User: The target is a NUDIX hydrolase from the Patescibacteria group: MQEIPSEHFVGKVASKAIITRGDEVLIAFCHTRNENKLWDIPGGRVHHGEKPEDAVVREVMEELGVSIETRSIILMEQFLHSEGPTLLIAYEAELKNPEAPFLLPTDEIDEVRWITKEQLHKQEIFPVCLQAIETYFKRKTAT

The starting minibinder is: SPEGETPEAAKAREKAADKVREARAEARKLIQKLKKKAKELSKDDLEELEKLRQKFILAMQVFQQALDAKSPAAVFEKVHKKFKDIIDELKKI

In silico complex, binder last:
């Protein structure tokens, strides 16, 4: 007898950062997950027992070698990752030291790019990450 | 865009950066190929692979700094050489 699937979300949690600088946000290109040549925002999976806010700070340090200070949550959205259902929690964030260079201390991130709202169309971005970026820009123009 | 930069200089920068991206991709493929056959490599070859992997990471950092600064095409040509030198050494393994 086949067990009936749960009606409740079962999946992973990813904490990601919309890192801002003036009118720009930071996007990242990750070769290991980029079969579709899609740009992403920095961040990653939340560990067991880890606060989602702490996860995004940890992941940005691991990926980019920089410290961030998180602000408000911009978007919480479910999406289907290739490895299964995932809940995205996207934080607005700023660099603690804007002059610090990105170190890319692992070979997981190939490149980062600062983009304005007008530059969103110049590259393909993962849909849920694009949604988060668009939500950020919409809120910025509303204030 | 840097103040006073011509459209021709900006195009030259982007073309040079694209060549770097091509060399970076080639270097990454070679590193991944060698990592898949790591059990077949000598201790000396494994040490050399790790040394070249560290050079690859440093070259990526230099590339990122050049992108952030919107550096002239000549800077990207120097970065391109860094990746090409890494490729040449990887092929010896």
């Amino acid at each position: 007898m086949q067990e009936i699937p749960s009606e409740h979300f079962v999946g992973k949690v990813a904490s990601k950062a919309i890192i801002t600088r003036g009118d720009e946000v930071l996007i990242a290109f990750c070769h290991t997950r980029n079969e579709n040549k899609l740009w992403d925002i920095p961040g990653g999976r939340v560990h067991h027992g880890e606060k989602p806010e702490d996860a995004v700070v940890r992941e940005v340090m691991e990926e980019l070698g920089v410290s961030i200070e998180t602000r408000s949550i911009i978007l919480m959205e479910q999406f289907l990752h290739s490895e299964g259902p995932t809940l995205l929690i996207a934080y607005e964030a700023e660099l603690k030291n804007p002059e610090a260079p990105f170190l890319l201390p692992t070979d997981e991130i190939d490149e980062v790019r600062w983009i304005t709202k007008e530059q969103l169309h110049k590259q393909e971005i993962f849909p849920v990450c694009l949604q988060a970026i668009e939500t950020y820009f919409k809120r910025k123009t509303a204030t | 865009s840097p103040e006073g930069e011509t459209p021709e200089a900006a195009k030259a920068r982007e073309k040079a950066a694209d060549k770097v991206r091509e060399a970076r991709a080639e270097a990454r493929k070679l590193i991944q190929k060698l990592k898949k056959k790591a059990k077949e490599l000598s201790k000396d070859d494994l040490e050399e692979l790790e040394k070249l992997r560290q050079k690859f990471i440093l070259a990526m950092q230099v590339f990122q700094q050049a992108l952030d600064a919107k550096s002239p095409a000549a800077v990207f040509e120097k970065v391109h050489k860094k990746f090409k030198d890494i490729i040449d050494e990887l092929k010896k393994i």

How does it sit?

Model: Two binder helices lie against the target's stretch from Phe102 to Trp114 and its nearby His31. On helix 1, Arg21 and Arg24 form salt bridges with target Glu111, Arg28 forms one with Asp110, and Arg28 and Gln32 hydrogen-bond to His31. On helix 2, Met60, Gln64 and Leu67 rest against target Asp107, Val112 and Glu111, respectively. All structures and outcomes here are computed predictions, with no assay behind them.

User: Binder Ile57 grazes target Leu104 and Pro105. How does I57Q look for binding?

Model: Unremarkable, with predicted binding about unchanged, so the start remains the running best. Gln57 hydrogen-bonds to the target's Leu104 backbone, but binder Arg28 loses a bond to the Asp107 backbone, perhaps offsetting the gain.

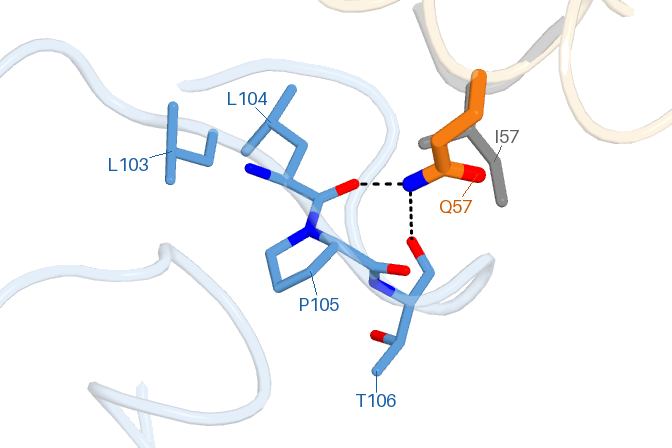
I57Q near target Leu104 and Pro105, with the old side chain gray, the new one orange and target residues blue. In every panel, a dashed line is a polar contact in that particular model; the discussion ignores those that don't recur across predictions.

User: Gln61, on helix 2, brushes target Leu103, Leu104 and Pro105. Does the Q61I variant enhance binding?

Model: No, it reduces predicted binding and is dropped. Ile61 only skims Leu104. A short, branched side chain without hydrogen-bonding groups may suit this loop's exposed backbone poorly.

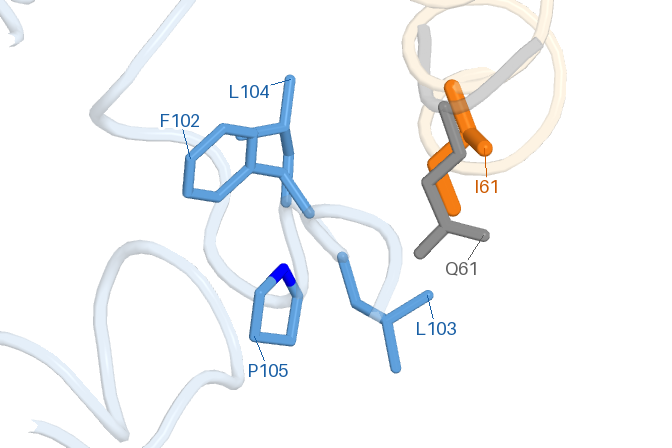
Q61I beside target Phe102 through Pro105.

User: Binder Gln32 hydrogen-bonds to target His31. Would swapping the running best for Q32D improve our hit?

Model: No, it's a lateral change in the predictions, so Gln32 stays. Asp32 makes no lasting contact, suggesting that the bond contributes little.

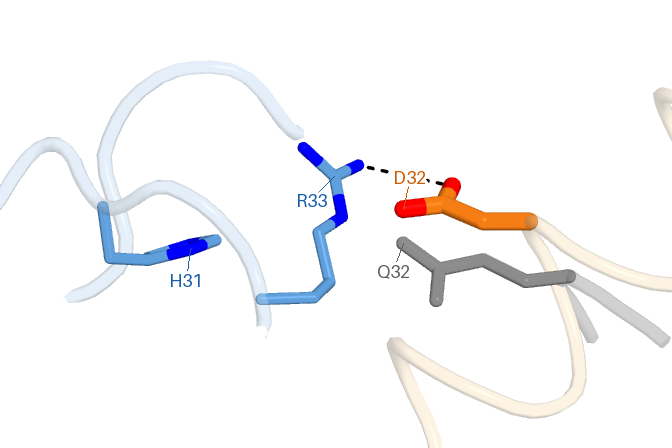
Q32D with target His31 and Arg33.

User: Arg53, on helix 2, has only glancing contact with target Asp107. Is binding gained or reduced with R53H?

Model: Gained, as modelled, and this becomes the running best. His53 hydrogen-bonds to Asp107. The compact ring probably holds its donor in place better than a long, flexible arginine.

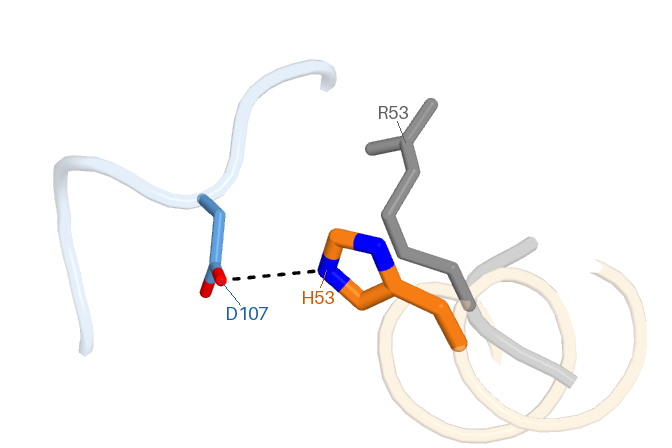
R53H next to target Asp107.

User: Binder Leu67 leans on target Glu111. How does L67T look?

Model: Poor; predicted binding deteriorates, and Leu67 stays. Thr67 loses the contact, although binder Phe63 now settles against Glu111. Threonine is probably too short to cover the glutamate's carbon chain.

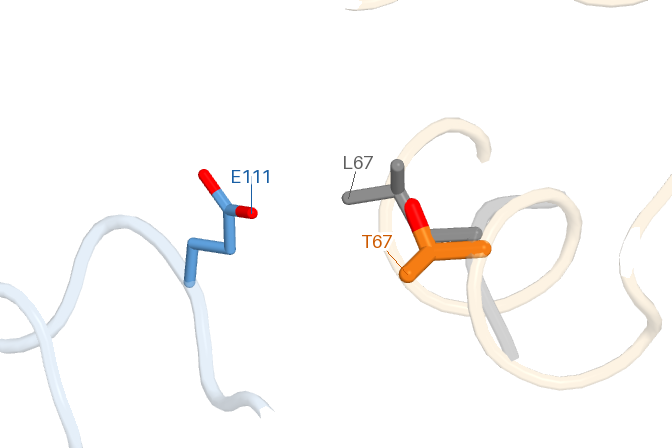
L67T next to target Glu111.

User: Binder Arg24 lies against target Asp110, hydrogen-bonds to its backbone and pairs with Glu111. Does R24H enhance binding?

Model: No, it sharply reduces predicted binding and is rejected. The variant has no reliable placement, so its contacts are unknown. Histidine presumably lacks the reach and steady positive charge to serve both acidic residues.

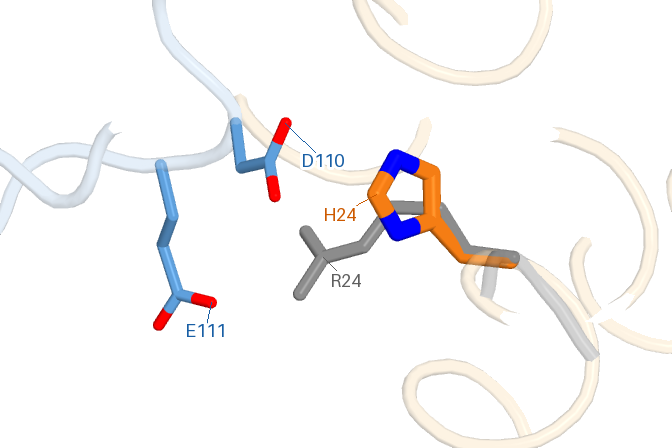
R24H laid onto the earlier design's pose, with target Asp110 and Glu111.

User: Binder Arg28 rests on and hydrogen-bonds to target His31, and forms a salt bridge with Asp110. Would switching to R28E improve our hit?

Model: No, it's a large predicted setback, and Arg28 stays. Again the complex cannot be placed with confidence. Putting a negative charge near target Asp107 and Asp110 likely turns attraction into repulsion.

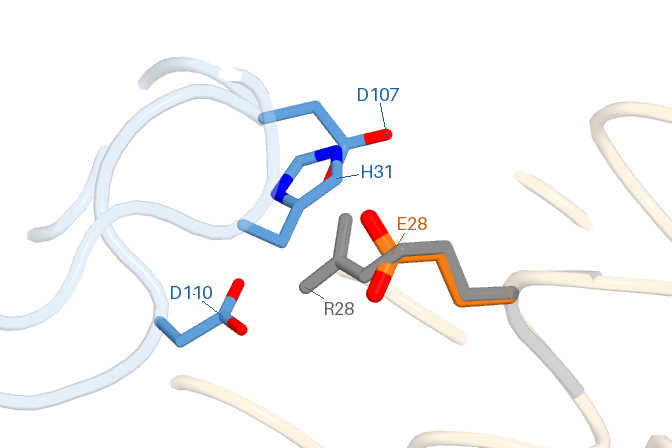
R28E laid onto the earlier design's pose, with target His31, Asp107 and Asp110.

User: Binder Ile57 still just grazes target Leu104 and Pro105. Is binding gained or reduced with I57W?

Model: Reduced, in the prediction, so it is dropped. Trp57 hydrogen-bonds to target Asp107, and binder Gln61 gains a bond to the Leu104 backbone. These contacts don't explain the decline, though the bulky ring may fit awkwardly.

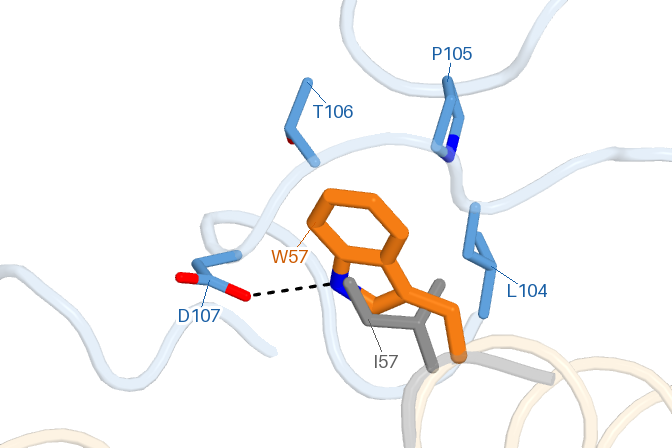
I57W beside target Leu104 through Asp107.

User: In the running best, binder Met60 sits against target Asp110. How does M60K look?

Model: Very promising: predicted binding improves greatly, making this the running best. Lys60 forms a salt bridge with target Asp110, hydrogen-bonds to the backbone of Thr106 and Ile109, and lies along Leu104. Binder Gln61 also gains packing and a backbone bond at Leu104. The loop appears to offer a cluster of oxygens that an ammonium group can satisfy and methionine cannot.

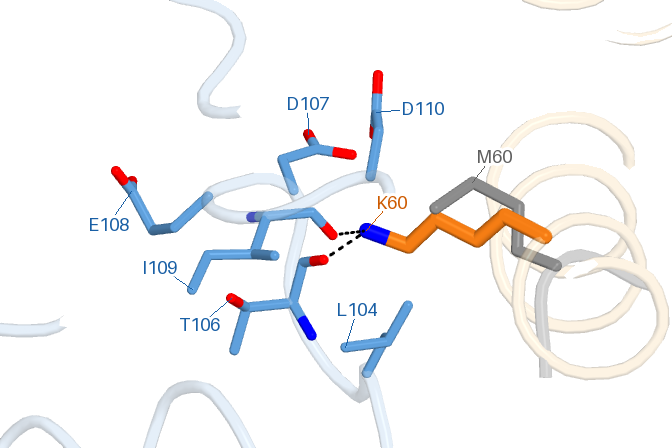
M60K with target Leu104, Thr106, Ile109 and Asp110.

User: Binder Ile57 now rests on target Pro105. Does I57Q enhance binding in this setting?

Model: No, predicted binding is essentially unaltered, and Ile57 stays. Gln57 meets target Thr106 and hydrogen-bonds to Asp107, but binder Lys60 and Gln61 lose their contacts with Leu104. Gains and losses may cancel.

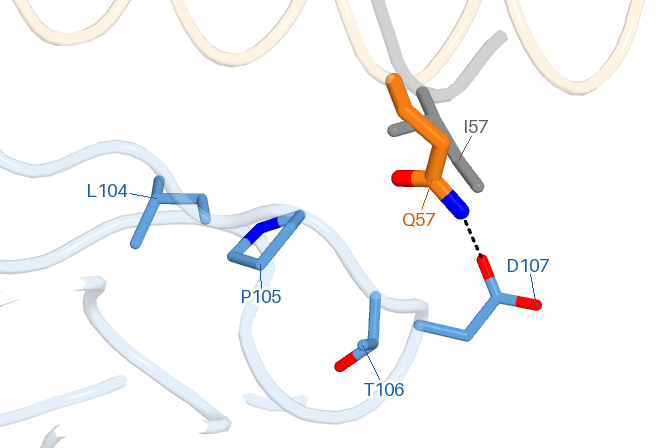
I57Q beside target Leu104 through Asp107.

User: Binder Lys60 engages target Leu104, Thr106, Ile109 and Asp110. Would moving to K60A improve our hit?

Model: No, a major setback is predicted, so Lys60 remains. Ala60 hardly reaches Leu104 and loses the salt bridge and both backbone bonds, which is the likely cause. Binder Gln61 also slips from target Leu104 to Leu103.

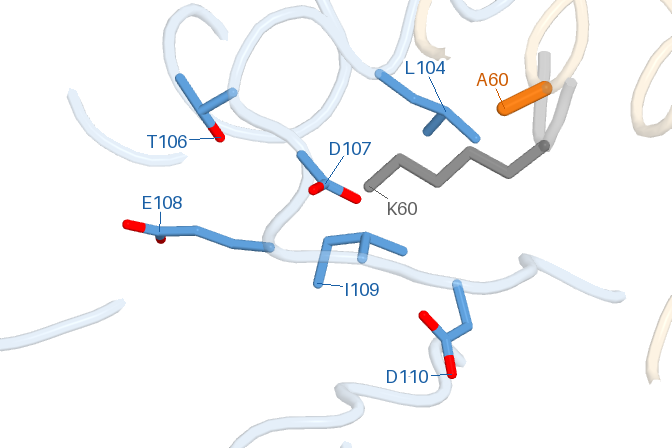
K60A with target Leu104, Thr106, Ile109 and Asp110.

User: Binder Gln64 nestles against target Leu104 and Val112 and hydrogen-bonds to the Val112 backbone. Is binding gained or reduced with Q64H?

Model: Greatly reduced, as computed, and Gln64 stays. His64 keeps Leu104 but loses Val112 entirely. The rigid ring probably cannot reproduce the way glutamine's amide meets that strand's backbone.

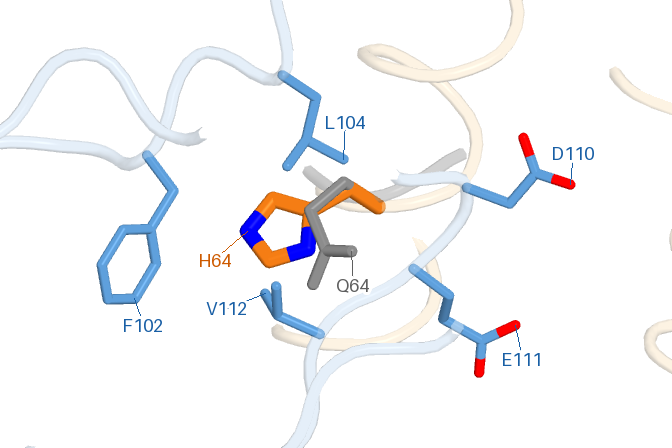
Q64H with target Phe102, Leu104 and Val112.

User: Binder Arg24 and Arg28 hold the target's acidic residues and His31, Lys60 holds the loop, and Gln64 holds Val112. How does R24K+R28N+K60R+Q64M look?

Model: Very poor; predicted binding deteriorates steeply, and the set is discarded. The binder shifts position. Lys24 only brushes target Asp110 and Glu111, Asn28 trades its salt bridges and His31 contact for a hydrogen bond to Asp110, and Met64 packs without the backbone bond. Arg60 keeps lysine's interactions. The losses at the other three positions seem the likelier cause, but no replacement is isolated.

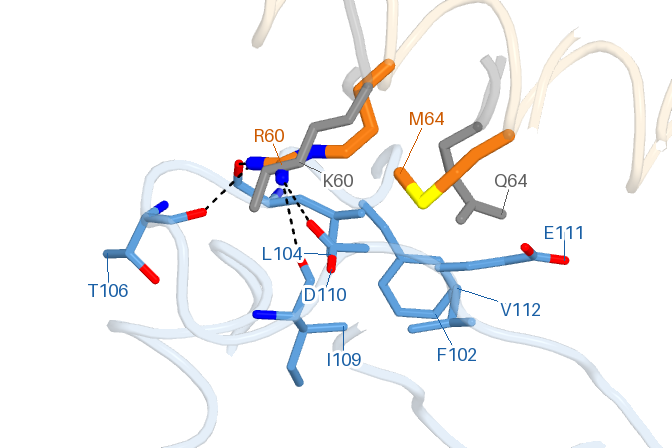
K60R and Q64M with target Leu104, Thr106, Ile109, Asp110 and Val112.

User: Ala10, on helix 1, makes no regular contact with the target. Does A10K enhance binding?

Model: No, modelled binding is about the same, and Ala10 stays. Lys10 finds no partner either, probably being too distant for its charge to matter.

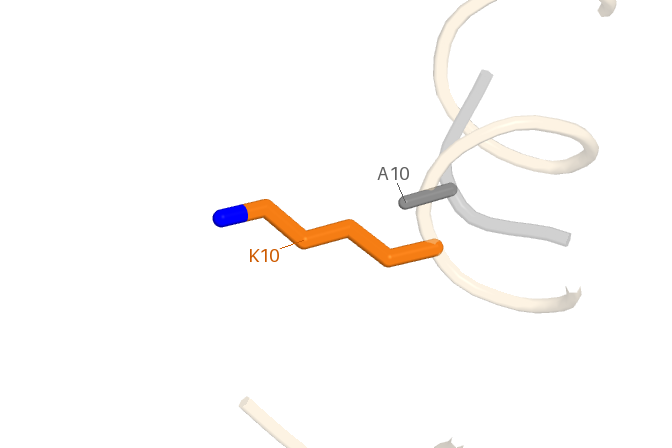
A10K, with no target residue close enough to be drawn.

User: Binder Gln61 now lies on target Leu104 and hydrogen-bonds to its backbone. Would adopting Q61R improve our hit?

Model: No, it's predicted to be a lateral move, so Gln61 stays. Arg61 makes the same kinds of contact with target Leu103 instead. Given the isoleucine result, this position seems to prefer a long side chain that can donate a hydrogen bond.

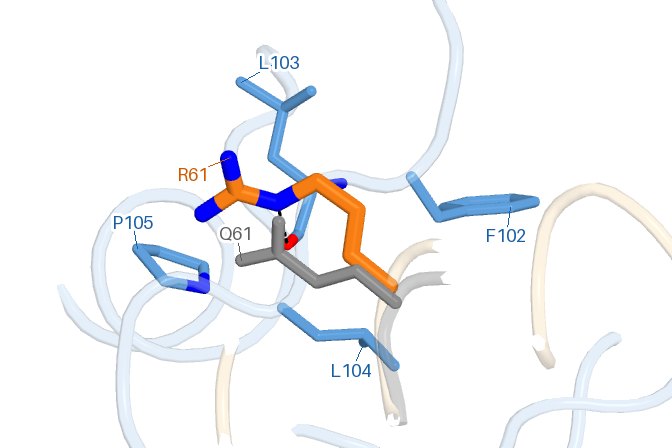
Q61R beside target Phe102 through Pro105.

User: Binder Ala25 and Ala38 have no steady partners, His53 bonds to target Asp107, and Lys60 grips the loop. Is binding gained or reduced with A25L+A38S+H53R+K60G?

Model: Heavily reduced in the prediction, so the running best stands. None of the four new residues keeps a target contact. Since K60A alone causes a large drop, losing lysine probably accounts for much of this one, though reverting His53 and putting flexible glycine in a helix may contribute.

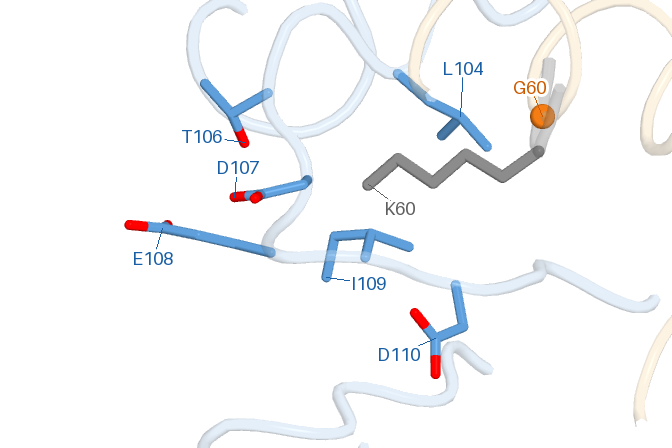
K60G with target Leu104, Thr106, Ile109 and Asp110.

User: Binder Gln32 contacts target His31 and Ile57 rests on Pro105, while Gln65 and Asp68, on helix 2, lack steady partners. How does Q32D+I57Q+Q65D+D68M look?

Model: Promising: predicted binding improves, and all four enter the running best. Asp32 hydrogen-bonds to target His31, Gln57 bonds to the Thr106 backbone, and Asp65 grazes Phe102. Met68 settles onto target Phe102, Val112 and Trp114, while binder Gln61 adds a bond to the Phe102 backbone. Covering that hydrophobic patch is a plausible explanation, as Q32D and I57Q were each neutral in earlier designs, but D68M is never tested alone.

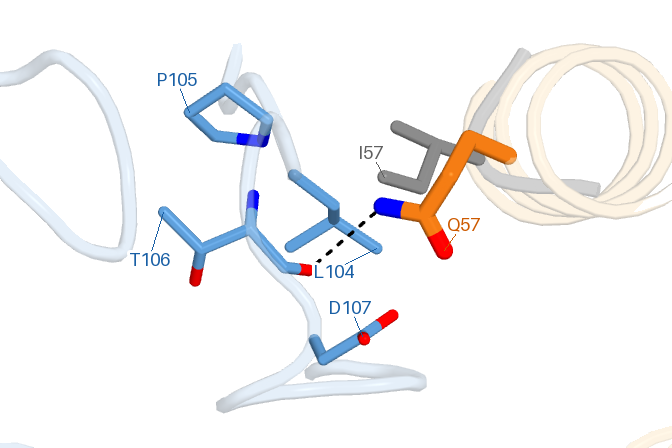
I57Q beside target Leu104 through Asp107.

User: Binder Phe63 makes only slight contact with target Glu111. Does F63V enhance binding?

Model: No, predicted binding barely moves, and Phe63 stays. Val63 has no lasting contact, and although other binder residues add a few along the loop, the ring appears to matter little to the interface.

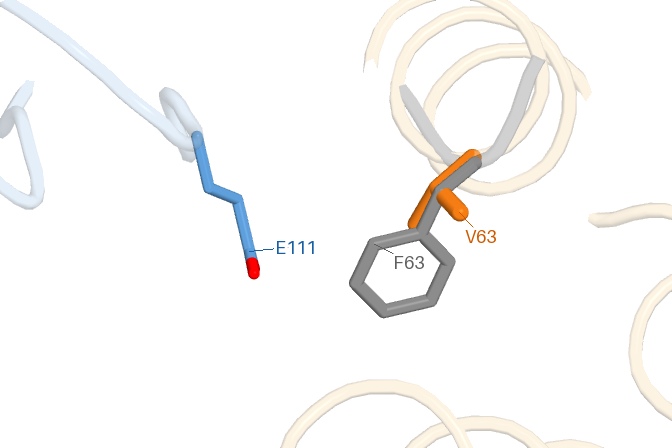
F63V near target Glu111.

User: Binder Arg21 pairs with target Glu111 but also sits near the positively charged Arg113. Would taking R21M improve our hit?

Model: No, it's a predicted setback, and Arg21 stays. Met21 merely brushes both residues. The salt bridge seems worth more than relief from the neighboring like charge.

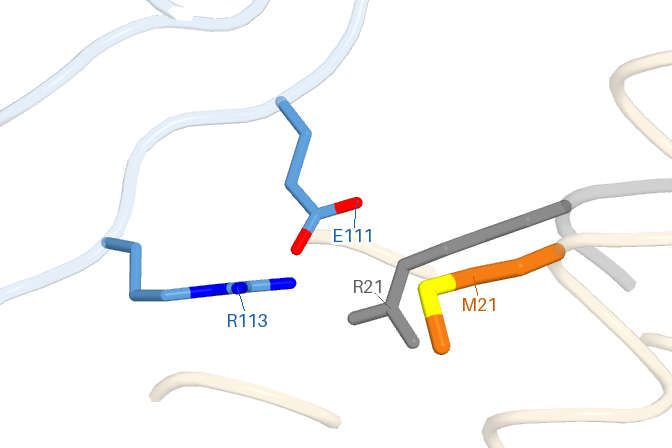
R21M with target Glu111 and Arg113.

User: Which candidate is best overall, and what does this target want?

Model: The best carries Q32D+R53H+I57Q+M60K+Q65D+D68M. It has a confidently modelled interface and far better predicted binding than the start. Its sequence is: SPEGETPEAAKAREKAADKVREARAEARKLIDKLKKKAKELSKDDLEELEKLHQKFQLAKQVFQDALMAKSPAAVFEKVHKKFKDIIDELKKI

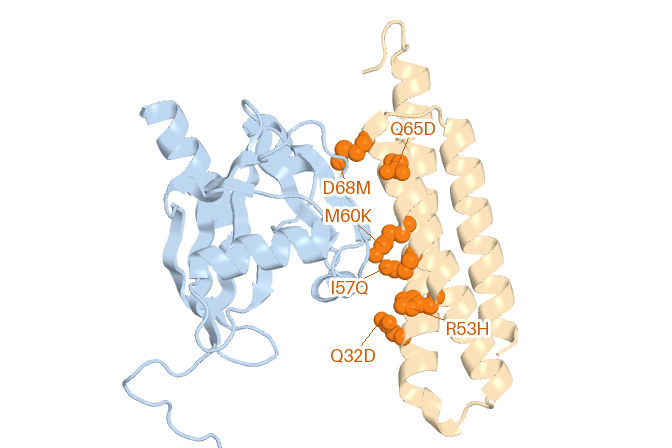
The whole final complex, with the target pale blue, the binder pale orange and side chains that differ from the start as orange spheres.

The predictions favor long, positive side chains facing target Asp107, Asp110 and Glu111. Binder Arg21, Arg24 and Arg28 supply these from helix 1, while Lys60, the largest gain from a single replacement, both pairs with Asp110 and bonds to the loop's backbone.

Along helix 2, they also favor well-placed hydrogen-bond donors: histidine at 53 for target Asp107, glutamine or arginine at 61 for the backbone around Leu103 and Leu104, and glutamine at 64 for the Val112 backbone. Nonpolar packing comes from binder Leu67 on target Glu111 and, with less certain benefit, Met68 on Phe102, Val112 and Trp114. Binder positions 10, 32 and 63 tolerate the replacements tried.

The predictions argue against removing or reversing those positive charges, shortening the side chain at 60 or 67, and placing tryptophan at 57, isoleucine at 61 or histidine at 64.